Minibinder design against a Bacillaceae DUF3219 domain-containing protein

Target sequence: MNTEVWLNKVPIKVFNYKEILDVDAKTLKSVTFDFEVRSEEYHTITTLLYDRTFDVNIPSRQRSFQGEIYNYSTSITNLYEKNQVGIFHLELREIK

Starting binder: QRVTVRQYNRLNRRLQRIVRRLRRRYFGGDPEAFQLVLRLQDGKLEYSIRNPGDDAEGFREIKRAVDRAIQRFLQ

Modelled complex:
Amino acid sequence: MNTEVWLNKVPIKVFNYKEILDVDAKTLKSVTFDFEVRSEEYHTITTLLYDRTFDVNIPSRQRSFQGEIYNYSTSITNLYEKNQVGIFHLELREIK
Amino acid sequence: QRVTVRQYNRLNRRLQRIVRRLRRRYFGGDPEAFQLVLRLQDGKLEYSIRNPGDDAEGFREIKRAVDRAIQRFLQ
């Protein structure tokens, strides 16, 4: 499934997109997803993620909310070498 | 290119020391804030951060310090 997540105004093509609902099974609690980052994109992506909070827009899922990083992981050694691709994982929790 | 277990242990101790010091500064020492896990798998490093706390400056400063320490380690 080809999903895009916009963090502020930065489009990211993601995979393994999942929604986690609150205990009421209706209200969004968080979203999780993975995305690839090339070595040349690493600085830009890392700089974006220093903000910790974002305007999150996911047009294909009709989601728009203020999100904050709750879980973040990334490969390290691959992205400090040229011509490498790393995998980032994010969990963004909706700020209520 | 491959990171050894000894190199991993050295980096992990340094990162945990950095996180512990800055967690005290920005998050009152709350051990659940900014939980950093460094993993070694097949000679490659990955790190993750869970529950980064609610202080944006603290998150930014700790993450920058961690990233700088890793960058120096990999040079």
């Amino acid at each position: 499934m080809n999903t895009e997540v916009w963090l502020n105004k930065v489009p990211i093509k993601v995979f393994n997109y999942k929604e986690i609902l609150d205990v009421d099974a209706k209200t969004l609690k968080s979203v999780t997803f993975d995305f690839e980052v090339r070595s040349e994109e690493y600085h830009t992506i890392t700089t974006l993620l220093y903000d910790r909070t974002f305007d999150v827009n996911i047009p294909s899922r009709q989601r728009s909310f203020q999100g904050e990083i709750y879980n973040y992981s990334t490969s390290i050694t691959n992205l400090y070498e040229k011509n490498q691709v790393g995998i980032f994982h994010l969990e963004l929790r909706e700020i209520k | 290119q491959r990171v050894t277990v000894r190199q991993y242990n050295r980096l992990n101790r340094r990162l945990q020391r950095i996180v512990r010091r800055l967690r005290r500064r920005y998050f009152g020492g709350d051990p659940e804030a900014f939980q950093l896990v460094l993993r070694l798998q097949d000679g490659k490093l990955e790190y993750s951060i869970r529950n980064p706390g609610d202080d944006a400056e603290g998150f930014r400063e700790i993450k920058r310090a961690v990233d700088r320490a890793i960058q120096r380690f990999l040079q």

All structures and outcomes here reflect how a predictive model sees the interface, and none comes from an experiment.

Step 1. R60S/D67N is predicted to be damaging. In the binder's second helix, Arg60 lies against target Tyr50 and forms a salt bridge with target Asp51, while Asp67 hydrogen-bonds to the same tyrosine. The substitutions remove both charges, and the variant cannot be placed reliably. Either could be responsible, and the starting design remains the baseline.

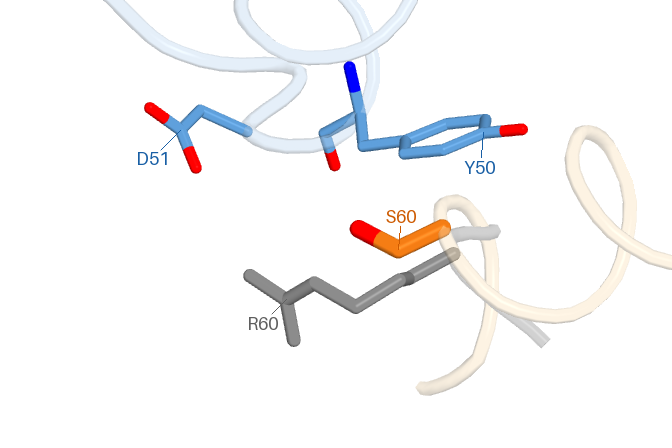
R60S near target Tyr50 and Asp51, with the old side chain in gray, the new one in orange and target residues in blue. Dashes in these pictures mark polar contacts in a single prediction; the description keeps to bonds found in a majority of the models.

Step 2. With I70W, the modelled interaction gets weaker. Binder Ile70, also in the second helix, makes a hydrophobic contact with target Ile76. Tryptophan may be too bulky for this spot, although its modelled position is too uncertain to show that.

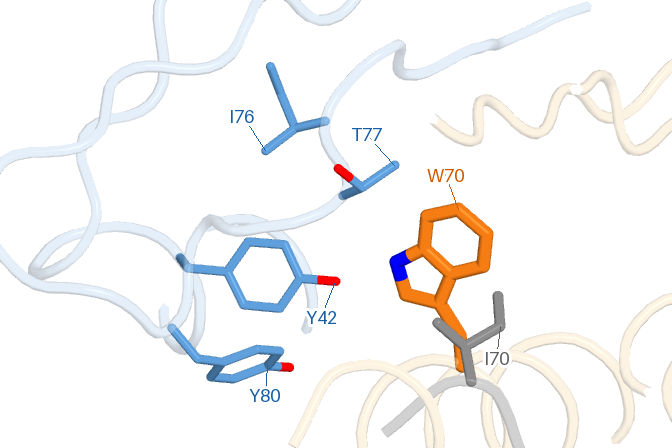
I70W with target Tyr42, Ile76, Thr77 and Tyr80.

Step 3. K63A is predicted to be tolerated, with no real gain, so the baseline keeps lysine. From the second helix, binder Lys63 rests on target Tyr50 and Tyr72, whereas alanine reaches only Tyr50. New hydrogen bonds, from binder Arg50 to target Tyr70 and from binder Asp67 to target Tyr42, may offset the loss.

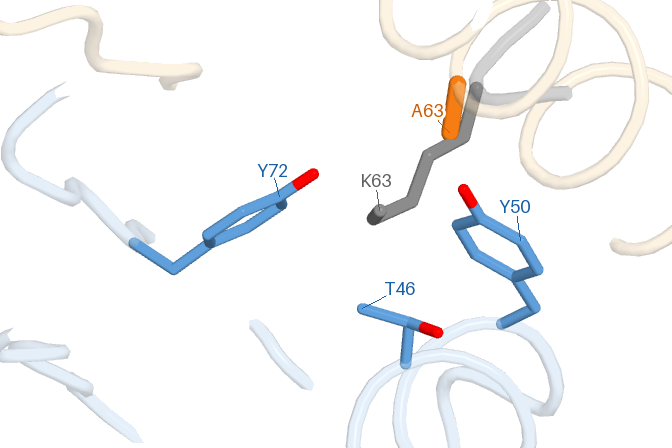
K63A with target Thr46, Tyr50 and Tyr72.

Step 4. I70H is expected to reduce affinity sharply. A polar ring replaces the aliphatic side chain that meets target Ile76, and no dependable binding mode emerges. Together with step 2, this suggests that the position suits a compact, nonpolar residue.

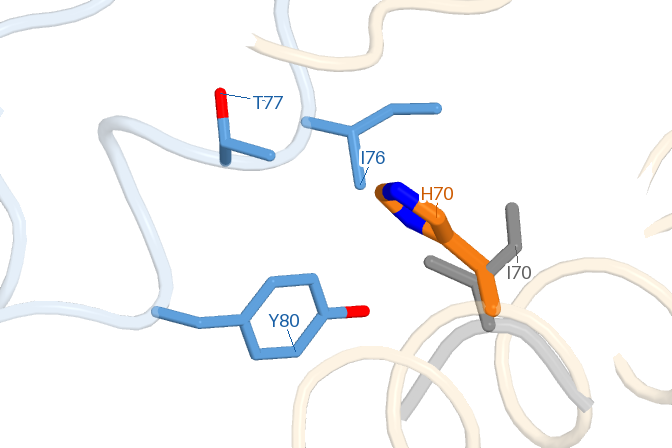
I70H, overlaid on the baseline complex, with target Ile76, Thr77 and Tyr80.

Step 5. For D67E/I70M, the modelled interaction gets weaker. Glutamate lengthens the side chain that hydrogen-bonds to target Tyr50, and methionine puts a flexible chain in place of the branched one beside target Ile76. Geometry may therefore matter even when charge and hydrophobicity are preserved, but the complex is uncertain and the two effects cannot be separated.

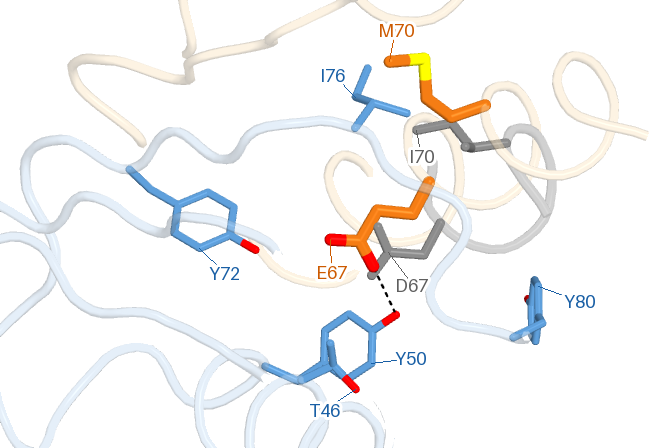
D67E/I70M with target Tyr50, Tyr72, Ile76 and Tyr80.

Step 6. L74I leaves predicted affinity about level and is not carried forward. Binder Leu74, near the end of the second helix, only grazes target Ile76, Thr77 and Tyr80. Isoleucine settles against target Asn78, while the salt bridge from binder Arg60 to target Asp51 disappears. This peripheral site seems able to take another aliphatic shape.

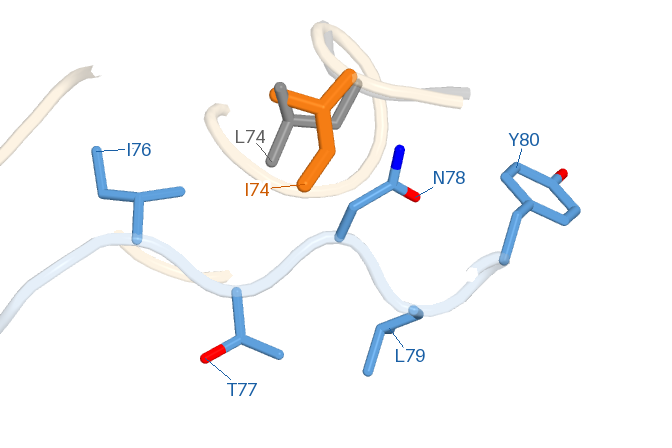
L74I with target Ile76, Thr77, Asn78 and Tyr80.

Step 7. K63A/D67M is predicted to be highly damaging. The baseline's contacts from these positions to target Tyr50 and Tyr72 give way to an unresolved interface. Since K63A alone is tolerated, suspicion falls on D67M or on the combination. Methionine cannot reproduce the aspartate's hydrogen bond to target Tyr50.

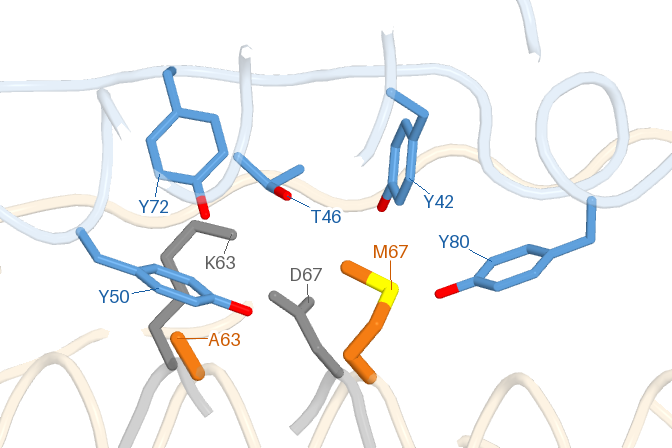
K63A/D67M with target Tyr42, Thr46, Tyr50 and Tyr72.

Step 8. L74T is expected to reduce affinity. Leucine's light contact around target Ile76 and Tyr80 does little to explain this, and the variant has no trustworthy placement. As isoleucine is tolerated here, threonine's polar hydroxyl is a more plausible cause than its branching.

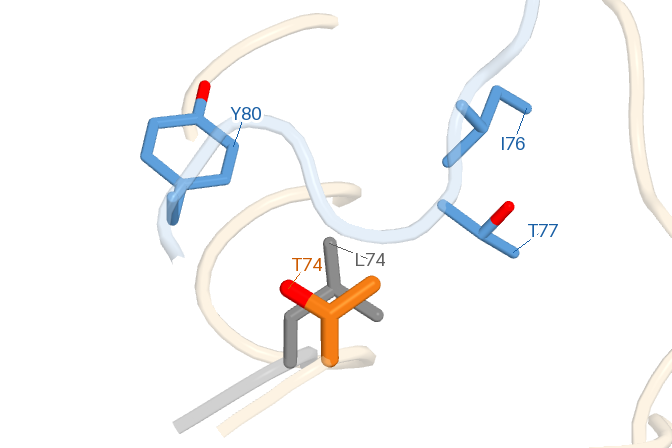
L74T with target Ile76, Thr77 and Tyr80.

Step 9. Y47W makes the modelled interaction weaker. Binder Tyr47 sits in the second strand, which pairs with a target strand. Its backbone hydrogen-bonds to target Thr74, and its ring lies across target Tyr72, Thr74 and Ile76. The larger indole may fit this surface poorly, though the model leaves its contacts in doubt.

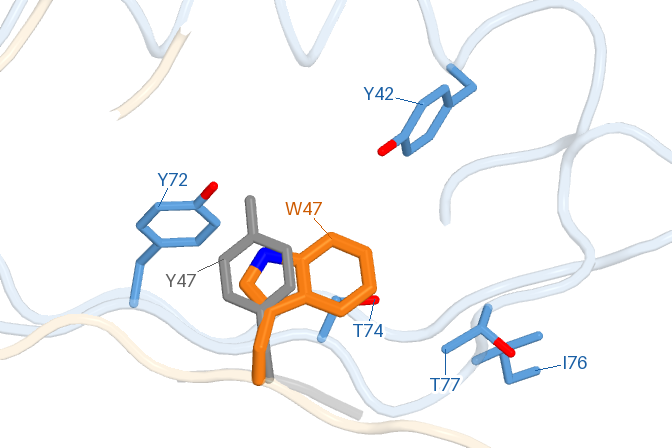
Y47W with target Tyr72, Thr74 and Ile76.

Step 10. L45A/Y47D is predicted to be severely damaging. Binder Leu45 pairs with target Ile76 through the backbone and also leans on its side chain. Alanine trims that hydrophobic cover, while aspartate puts a charge where the Tyr47 ring lies. No convincing complex forms, which suggests that the strand pairing needs side-chain support from one or both positions.

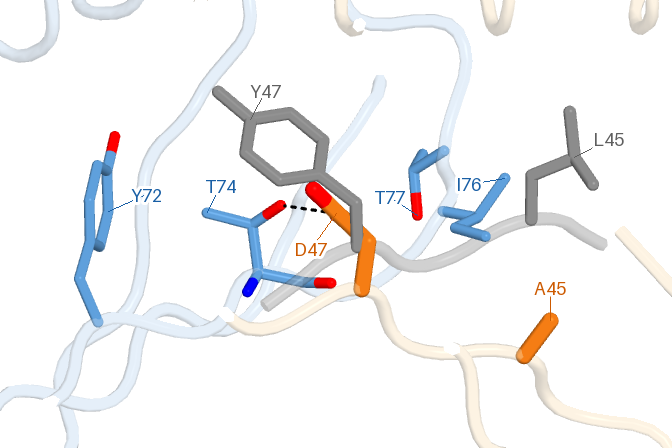
L45A/Y47D with target Tyr72, Thr74 and Ile76.

Step 11. L38K/I49H is expected to reduce affinity greatly. Binder Leu38, in the first strand, just brushes target Ile76. Binder Ile49, in the second, meets target Tyr72 through both backbone and side chain. Both substitutions make hydrophobic sites polar, which could disturb the interface or the binder's own fold, but the uncertain model cannot distinguish these possibilities.

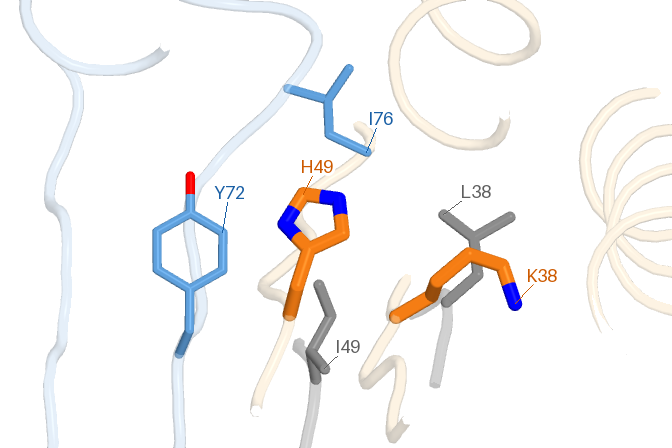
L38K/I49H, overlaid on the baseline complex, with target Tyr72 and Ile76.

Step 12. With R60N, the modelled interaction gets weaker and the binder's placement becomes unreliable. Asparagine has neither the charge to pair with target Asp51 nor arginine's long reach along target Tyr50. This agrees with step 1. The salt bridge may be only part of the explanation, since step 6 loses it at no net cost.

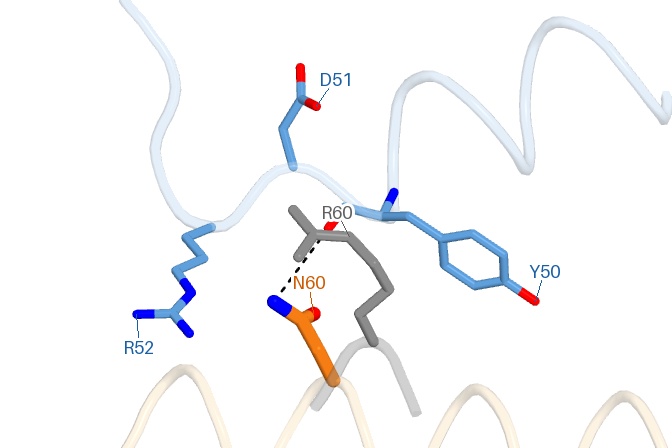
R60N with target Tyr50, Asp51 and Arg52.

Step 13. L45F is predicted to be damaging. Phenylalanine keeps the position hydrophobic, yet leucine's backbone pairing and side-chain contact with target Ile76 are no longer modelled with confidence. A rigid ring may suit this end of the strand less well than a medium-sized aliphatic group.

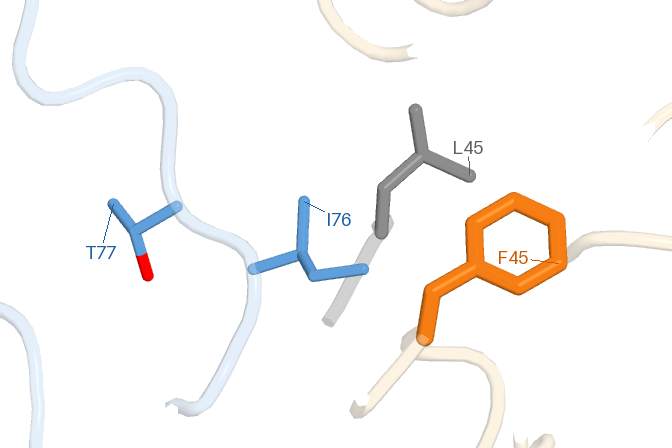
L45F with target Ile76 and Thr77.

Step 14. P52E is predicted to be advantageous and becomes the new baseline. Binder Pro52, in the loop after the second strand, rests against target Ile69 and Tyr70. Glutamate gives up the Ile69 contact but stays against Tyr70, hydrogen-bonds to it and forms a salt bridge with target Arg93. Binder Arg50 also gains a hydrogen bond to target Tyr70, and binder Asn51 gains one to the backbone of target Ile69. The benefit probably comes from charge pairing, perhaps helped by a less constrained loop.

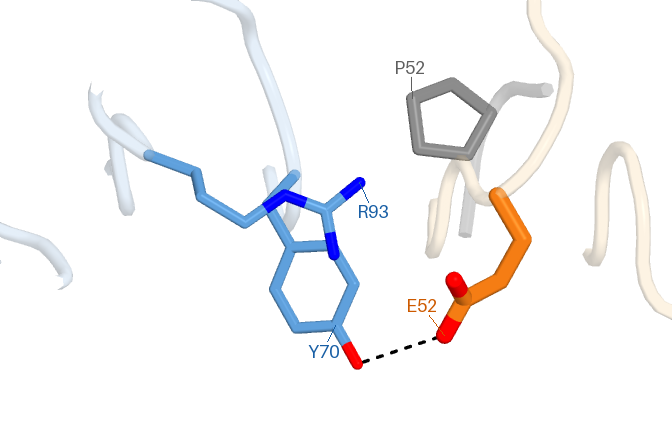
P52E with target Tyr70 and Arg93.

Step 15. I49F/L74V is expected to enhance affinity greatly, and both substitutions enter the baseline. Binder Phe49 keeps the backbone pairing and side-chain contact with target Tyr72 and extends to target Ile69. Binder Leu74, which lies against target Tyr80 after step 14, becomes a valine that only skims target Ile76 and Tyr80. The hydrogen bond from binder Arg50 to target Tyr70 is lost. The ring's wider coverage is an appealing explanation for the gain, but this step does not isolate it.

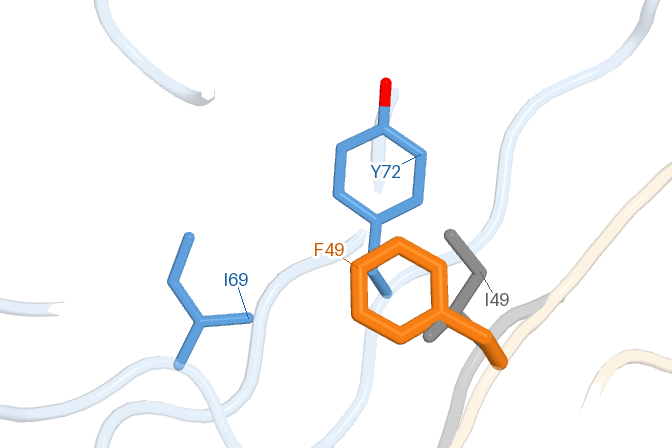
I49F with target Ile69 and Tyr72.

Step 16. K63D makes the modelled interaction much weaker. In the current baseline, binder Lys63 lies against target Tyr50 and Tyr72 and also hydrogen-bonds to Tyr72. With aspartate, the model finds no reliable arrangement. Alanine is tolerated in the starting design, so the likelier problem is a negative charge beside these rings and near binder Asp67, rather than the loss of lysine alone.

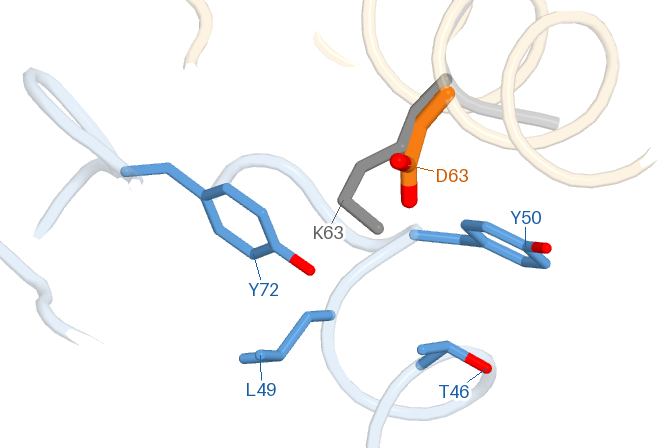
K63D, overlaid on the baseline complex, with target Thr46, Leu49, Tyr50 and Tyr72.

Step 17. N51F is expected to reduce affinity. At the end of the second strand, binder Asn51 pairs with the backbone of target Tyr70 and hydrogen-bonds to that of target Ile69. Phenylalanine keeps the pairing but loses the bond to Ile69, and the salt bridge from binder Glu52 to target Arg93 also goes. The ring now lies against target Arg52, which gains a hydrogen bond to the backbone of binder Gly53, but these contacts apparently fail to compensate.

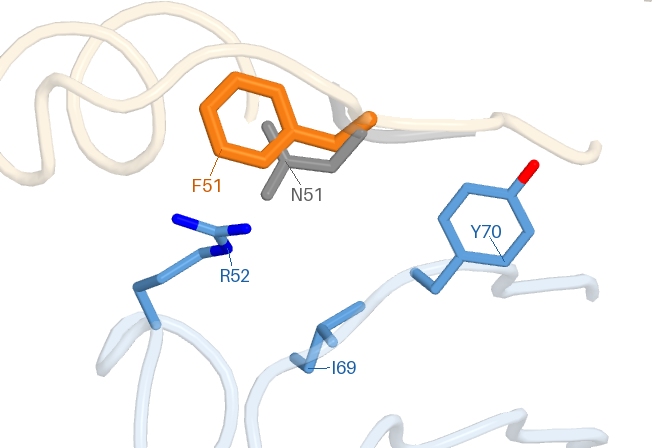
N51F with target Arg52, Ile69 and Tyr70.

Step 18. E46H is predicted to be tolerated, without improving on the baseline, and is not kept. Binder Glu46, in the second strand, has only glancing contact with target Ser73 through Ile76. Histidine rests on target Ser75. Neither side chain forms a hydrogen bond or salt bridge with the target, which may explain the small effect.

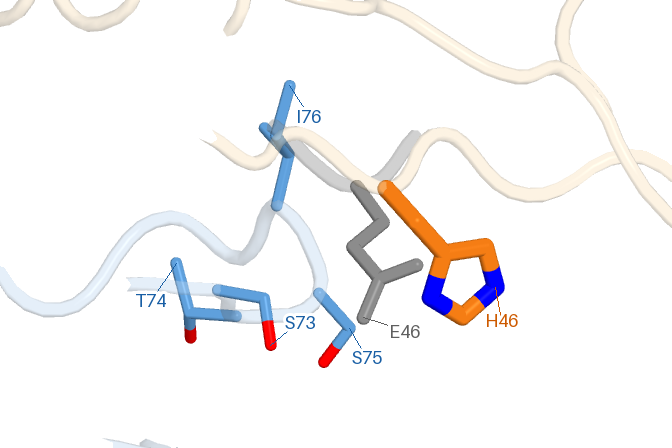
E46H with target Ser73, Thr74, Ser75 and Ile76.

Step 19. F49L is predicted to be highly damaging. Leucine retains the backbone pairing and side-chain contact with target Tyr72 but no longer reaches target Ile69. A hydrogen bond from binder Arg50 to target Tyr70 and a salt bridge from binder Asp54 to target Arg52 appear without rescuing the design. With Val74 unchanged, this comparison shows that Phe49 matters in its own right, probably because its nonpolar ring spans both target residues.

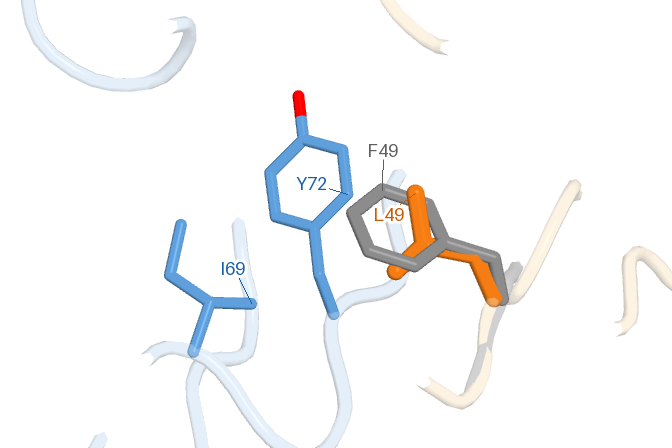
F49L with target Ile69 and Tyr72.

The best design is the baseline from step 15, which carries I49F/P52E/L74V. Its interface is modelled with confidence, and it is predicted to bind much more strongly than the starting design.

Final binder: QRVTVRQYNRLNRRLQRIVRRLRRRYFGGDPEAFQLVLRLQDGKLEYSFRNEGDDAEGFREIKRAVDRAIQRFVQ

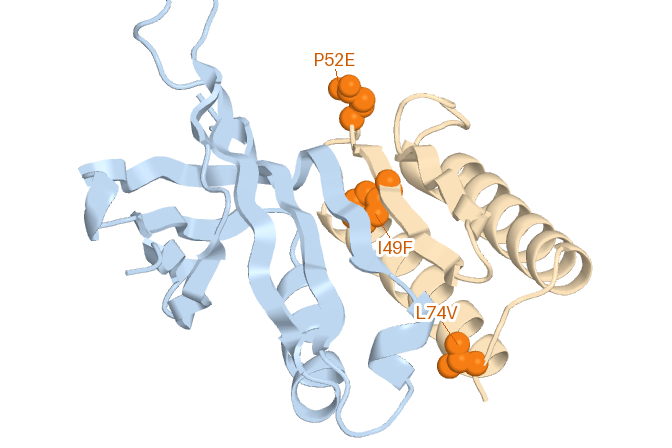
The final complex, with the target in pale blue, the binder in pale orange and the side chains that differ from the start as orange spheres.

Against this target, the predictions favor a binder strand that pairs with the backbone of target Tyr70 through Ile76 and covers it with well-fitted side chains. On the binder, that means a medium aliphatic Leu45 against target Ile76, an aromatic Tyr47 over target Tyr72, Thr74 and Ile76, and a nonpolar Phe49 ring reaching target Ile69 and Tyr72. The end of the strand favors polar residues, with binder Asn51 bonding to the backbone of target Ile69 and an acidic Glu52 meeting target Tyr70 and Arg93.

In the binder's adjoining helix, the predictions favor a long, basic Arg60 by target Tyr50 and Asp51, a short, acidic Asp67 by target Tyr50, and a compact, hydrophobic Ile70 against target Ile76. Binder Phe59 also lies on target Tyr50 and Ile69, but its role is untested. Binder position 46 has some freedom, and position 74 accepts several aliphatic residues. The changes to avoid on the binder are larger side chains at 45, 47 and 70, leucine at 49, phenylalanine at 51, a short neutral residue at 60, a negative charge at 63, and polar residues at 70 or 74.